User: Which surface of PTS lactose/cellobiose transporter subunit IIA, from Bombilactobacillus bombi, does this 70-residue minibinder cover?

Target: MNDKLVSIAMNIILHAGDARKLISEAGDNIANLQLNKAEKKLQSAHESILLAHKAQTNLLQKEANGENIPYSILFNHAQDTLMATTTEFNCTKQLIKLVKTFIKNKQEEDIK

Starting binder: MSDKDVKLLIRLAKKVLKETLDEIDELFEKRLPYYTGEEDRKIFYKKFRRSVFRIIKSVFKVVVVLLRNA

Reply: Its two helices lie along a mostly helical face, running from a polar patch around target N76 and D80 to a hydrophobic stretch around target L95, L98 and F102. None of these binders has been made or assayed; structures and outcomes alike are computed. Each step is compared with the reference, the best design so far.

User: Is T to N at position 36, with I to V at position 55, harmful or helpful?

Reply: Helpful, the prediction says, so this becomes the reference. In the binder's loop, N36 gains packing and a backbone hydrogen bond with target Y71, where threonine has no stable partner. The smaller V55 in helix 2 still meets target C91. The loop contact may explain the gain, but neither substitution is tried alone.

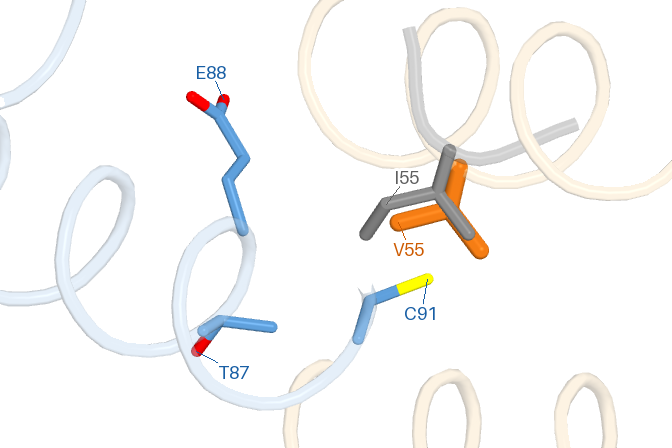
I to V at position 55 near target T87, E88 and C91, with the old side chain gray, the new orange and target residues blue. The close-ups each come from a single predicted structure, whose polar contacts are dashed; the text counts only contacts that most of the models share.

User: Are L to V at position 12, V to I at position 16 and E to I at position 19 tolerated without loss of affinity?

Reply: No, predicted affinity falls sharply. In helix 1, binder L12 spans target L98, T101 and F102, while valine reaches only L98. Binder I16 keeps its partners and I19 rests against target Q94, so the shortened position 12 is a plausible cause.

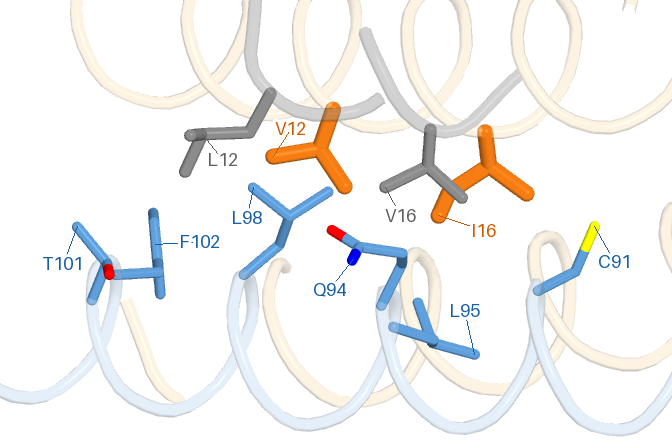
V to I at position 16 and L to V at position 12, near target Q94, L98 and F102.

User: How does binding shift, if at all, with V to I at position 16, N to F at position 36 and V to K at position 65?

Reply: Steeply downward in the prediction, with no reliable placement of the binder to read contacts from. In the reference, binder V65 touches target A31 and L33, a nonpolar spot that may suit lysine poorly.

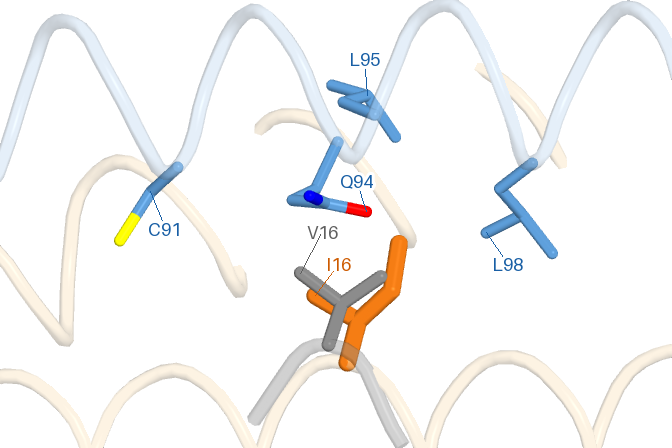
V to I at position 16, near target Q94, L95 and L98.

User: True or false: relative to the reference, A to V at position 13 with Y to W at position 35 favors binding.

Reply: False; it is predicted to disfavor binding. Binder Y35 packs against target I73 and hydrogen bonds to target D80 and the N76 backbone. Tryptophan, bulkier and lacking the hydroxyl, holds no lasting contact, which probably matters. Position 13 only grazes target L98 either way.

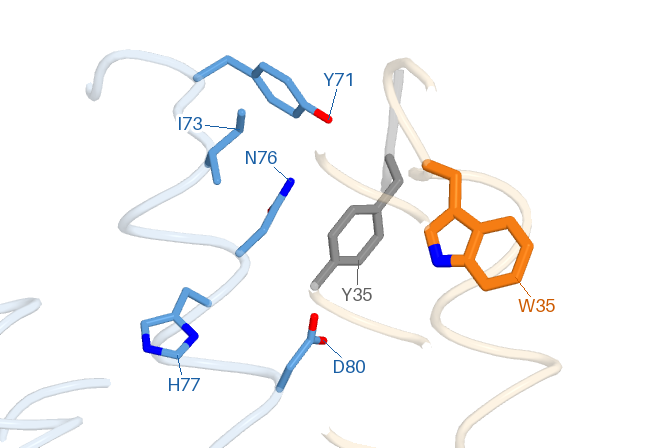
Y to W at position 35, near target I73, N76 and D80.

User: Do R to A at position 31 and S to K at position 51 make this a weaker binder?

Reply: Yes, weaker as modelled. Binder R31, late in helix 1, forms a salt bridge with target D80 and a hydrogen bond with target Q79, and alanine can make neither. Binder K51 adds packing against target A84, apparently too little to compensate.

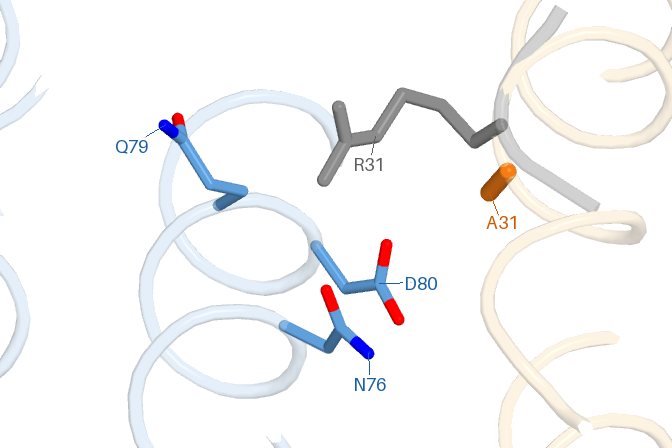
R to A at position 31, near target Q79 and D80.

User: Is Y to F at position 34, with N to R at position 36, likely to strengthen binding?

Reply: No, the predicted effect is about neutral, and the reference stays. Both positions keep their backbone hydrogen bonds, 34 to target N76 and 36 to target Y71. Such bonds depend little on the side chain, which may explain the tolerance.

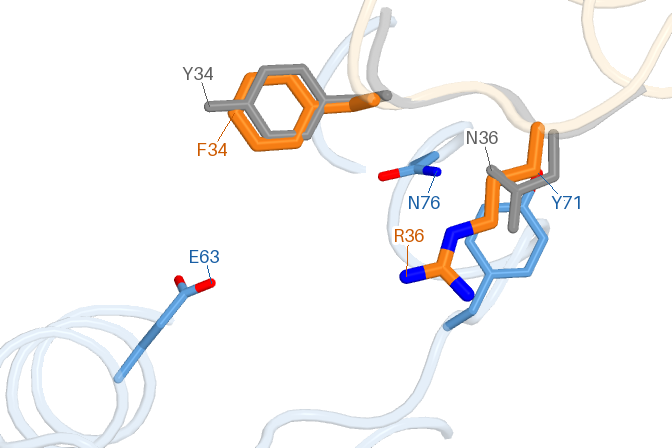
Y to F at position 34 and N to R at position 36, near target Y71 and N76.

User: Is F to L at position 44, with K to R at position 61, harmful or helpful?

Reply: Helpful, by prediction, and both are carried forward. In helix 2, L44 still lies against target D80, while R61 retains the salt bridge to target D28 and the contact with target A31. Binder R31 gains packing against target Q79, but such similar contacts don't clearly explain the improvement.

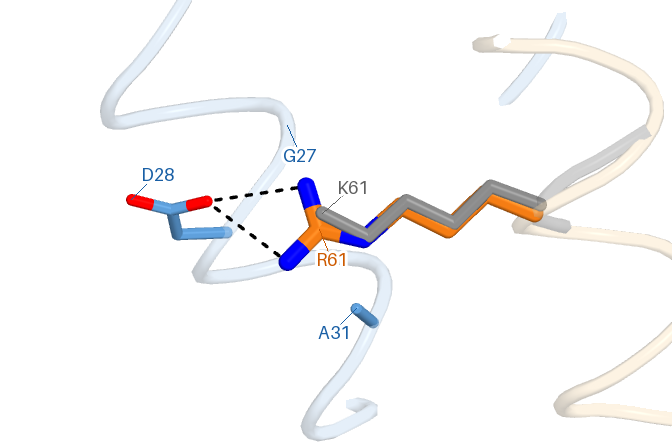
K to R at position 61, near target D28 and A31.

User: Are L to I at position 27, D to Q at position 40 and K to R at position 47 tolerated without losing affinity?

Reply: No, computed affinity drops. Binder I27 still meets target M83, but positions 40 and 36 both lose their hydrogen bonds to target Y71. Binder R47 also brings its positive charge near target R20. Either the looser hold or the repulsion could be responsible.

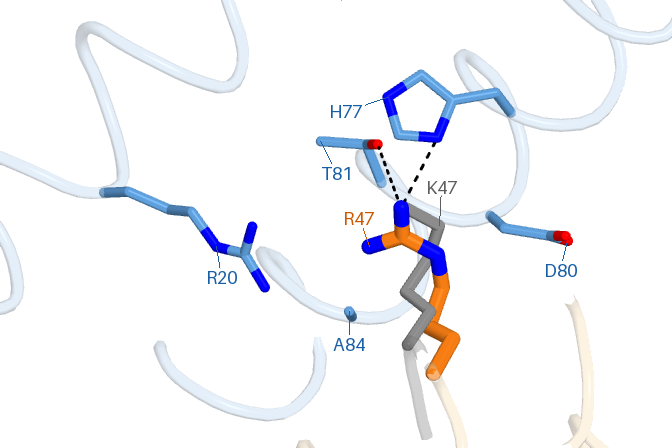
K to R at position 47, near target R20, H77 and T81.

User: Can you tell me how binding shifts with Y to R at position 35 and S to L at position 51?

Reply: It hardly shifts in the prediction, so neither is kept. Binder R35 hydrogen bonds to target N76 and pairs with the charge of target D80, plausibly standing in for tyrosine. Binder L51 trades a hydrogen bond to target E88 for packing against target A84, T87 and E88.

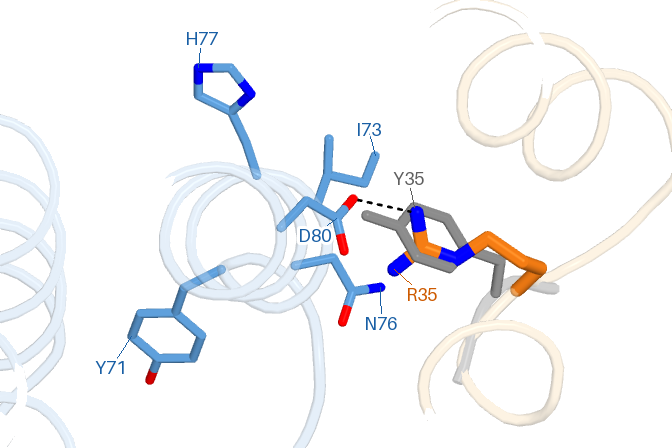
Y to R at position 35, near target N76 and D80.

User: True or false: V to L at position 16 with R to H at position 31 favors binding over the reference.

Reply: False; predicted binding is far weaker. Binder L16 loses target L98, which valine touches. Binder H31 hydrogen bonds to target D80 but gives up the salt bridge and target Q79. Both the hydrophobic and polar patches suffer, so the blame may be shared.

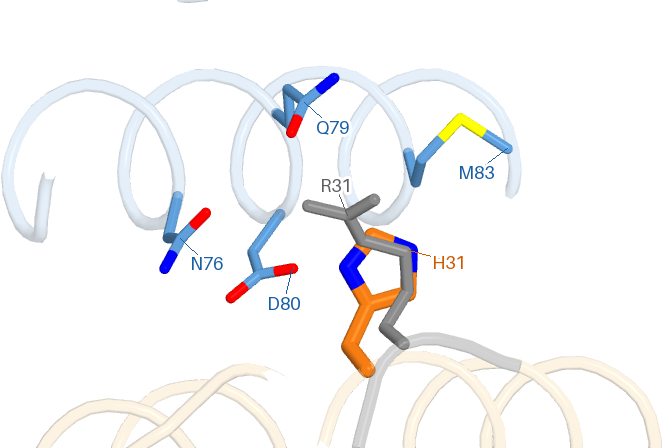
R to H at position 31, near target Q79 and D80.

User: Do L to E at position 9 and A to N at position 13 weaken the binder?

Reply: Yes, severely in the prediction, which finds no dependable bound arrangement. In the reference, binder L9 leans on target F102 and binder A13 brushes target L98. Burying polar groups against that greasy surface is probably costly.

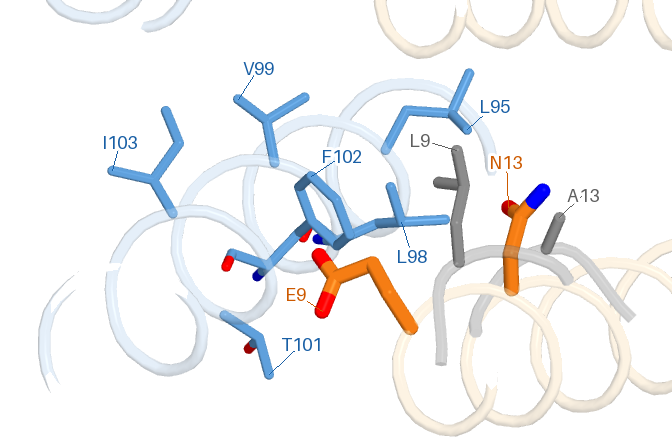
L to E at position 9 and A to N at position 13, laid onto the earlier design's pose near target L98 and F102.

User: Are E to M at position 23, I to F at position 43 and V to W at position 62 likely to strengthen binding?

Reply: No, they are expected to weaken it greatly. Binder M23 loses glutamate's hydrogen bonds to target T87 and N90, while F43 keeps target I73. Binder W62 reaches beyond target L95 to G27, I30 and A31, yet binder R61, V65 and A70 lose contacts. The large ring may wedge the end of helix 2 away.

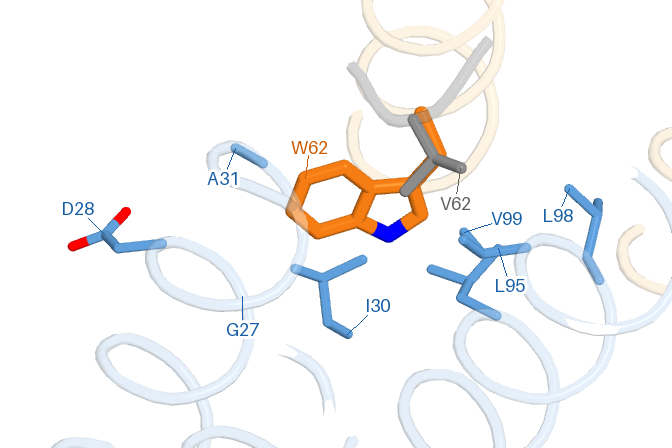
V to W at position 62, near target I30, A31 and L95.

User: Are R to Q at position 31, Y to N at position 35 and F to K at position 48 harmful or helpful?

Reply: Very harmful, as computed. Binder Q31 touches only target M83, N35 has no stable partner, and K48 loses a faint contact with target D80. The shorter side chains at 31 and 35 give up their bonds to target N76, Q79 and D80, the likeliest source of the damage.

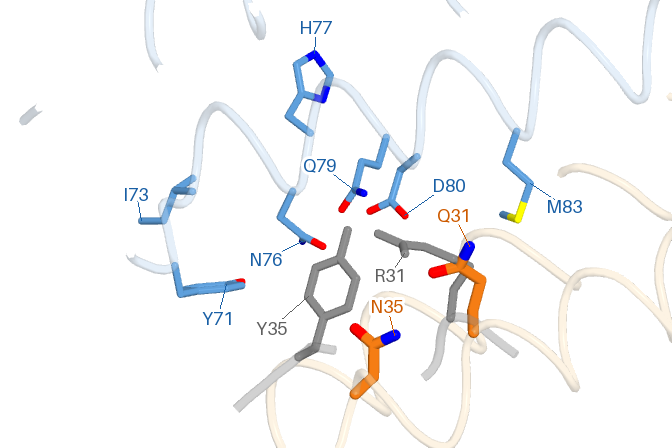
Y to N at position 35 and R to Q at position 31, near target N76, Q79 and D80.

User: Are L to F at position 8, T to N at position 20 and R to K at position 54 tolerated without loss of affinity?

Reply: Yes, and predicted affinity even improves, making this the reference. Binder F8 adds target T101 to its contacts with F102 and N105. Binder N20 stays against target C91 and gains a hydrogen bond to target Q94. Binder K54 keeps the salt bridge to target E88, still near target R20. The broader ring and the new bond may both help, although binder E23 lets go of target T87.

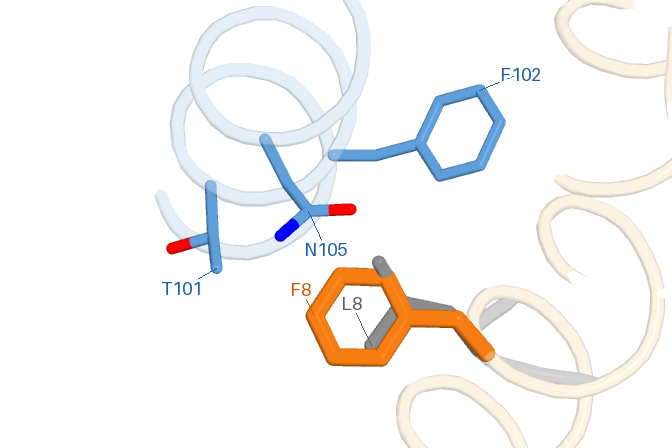
L to F at position 8, near target T101, F102 and N105.

User: How does binding shift, if at all, with E to H at position 23 and V to I at position 62?

Reply: Modelled binding stays about level, and the reference stands. Binder H23 hydrogen bonds to target T87, and I62 adds target I30 and A31 to L95, while binder F28 loses target M83. Added contacts alone evidently don't ensure a gain.

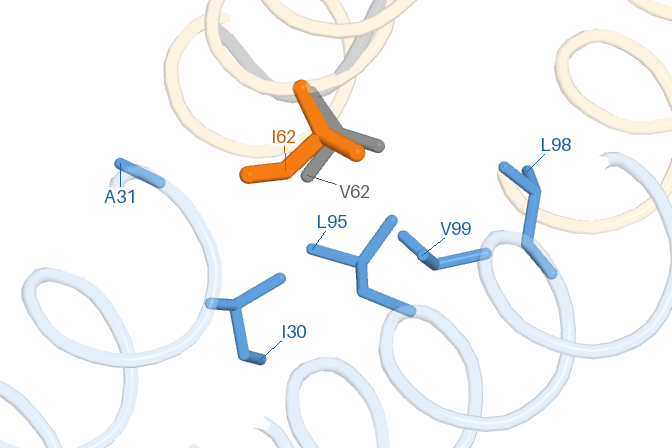
V to I at position 62, near target I30, A31 and L95.

User: True or false: L to F at position 12 with R to L at position 31 favors binding over the reference.

Reply: False; the prediction strongly disfavors it. Binder F12 keeps target L98 but exchanges T101 and F102 for K97, suggesting a poor fit for the ring. Binder L31 touches target D80 but cannot supply arginine's salt bridge or hydrogen bond.

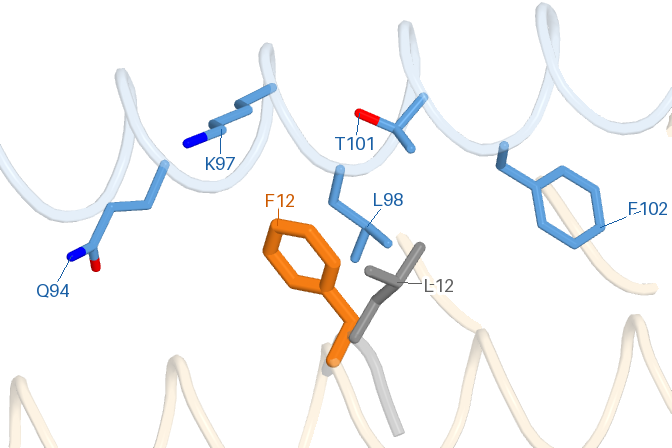
L to F at position 12, near target K97, L98 and F102.

User: Do R to Y at position 31 and R to K at position 50 make a weaker binder?

Reply: Yes, far weaker by prediction. Binder Y31 lies against target Q79, D80 and M83 without arginine's polar bonds. Binder K50 no longer sits close to the like charge of target R20, which should be harmless, so position 31 is the likelier cause.

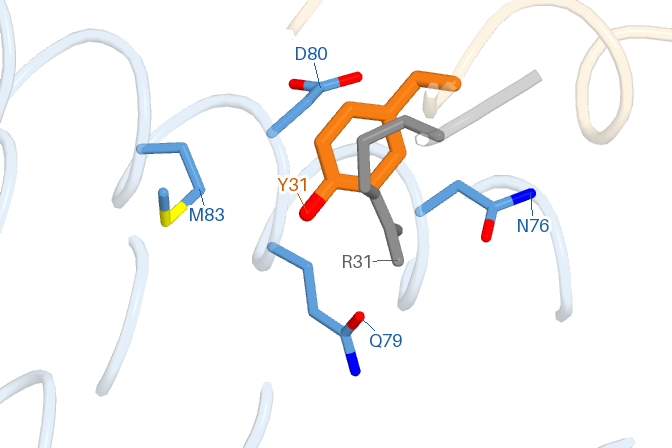
R to Y at position 31, near target Q79, D80 and M83.

User: Which design comes out best overall?

Reply: The one carrying F8, N20, N36, L44, K54, V55 and R61. It is predicted to bind far better than the start, with a confidently modelled interface.

Final binder: MSDKDVKFLIRLAKKVLKENLDEIDELFEKRLPYYNGEEDRKILYKKFRRSVFKVIKSVFRVVVVLLRNA

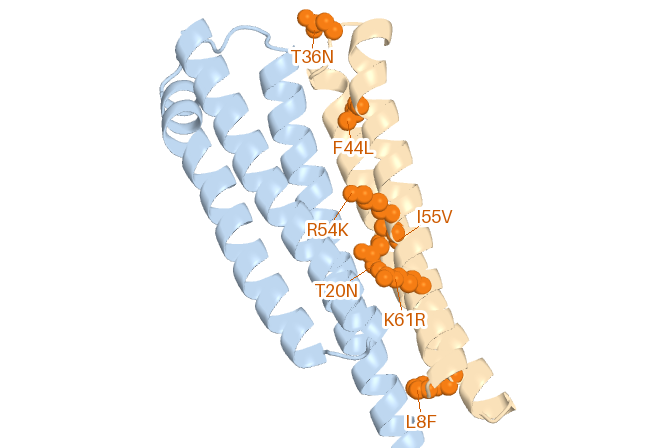
The final complex, with the target pale blue, the binder pale orange and side chains that differ from the start as orange spheres.

User: What does this target want from a binder?

Reply: The predictions favor a fitted hydrophobic face, binder F8, L9, L12 and V16, over target L95, L98 and F102. Around target D80 they favor arginine at binder position 31, since every variant replacing it fares worse, and a long hydrogen bond donor at 35, tyrosine or possibly arginine. Binder N36 and D40 hold target Y71, binder N20 bonds to target Q94, and positive side chains at 54 and 61 pair with target E88 and D28.

Because the substitutions come in groups, individual roles remain inferences. With that caution, the predictions argue against polar residues facing the hydrophobic stretch, resizing binder L12, tryptophan at 35 or 62, and further positive charge near target R20.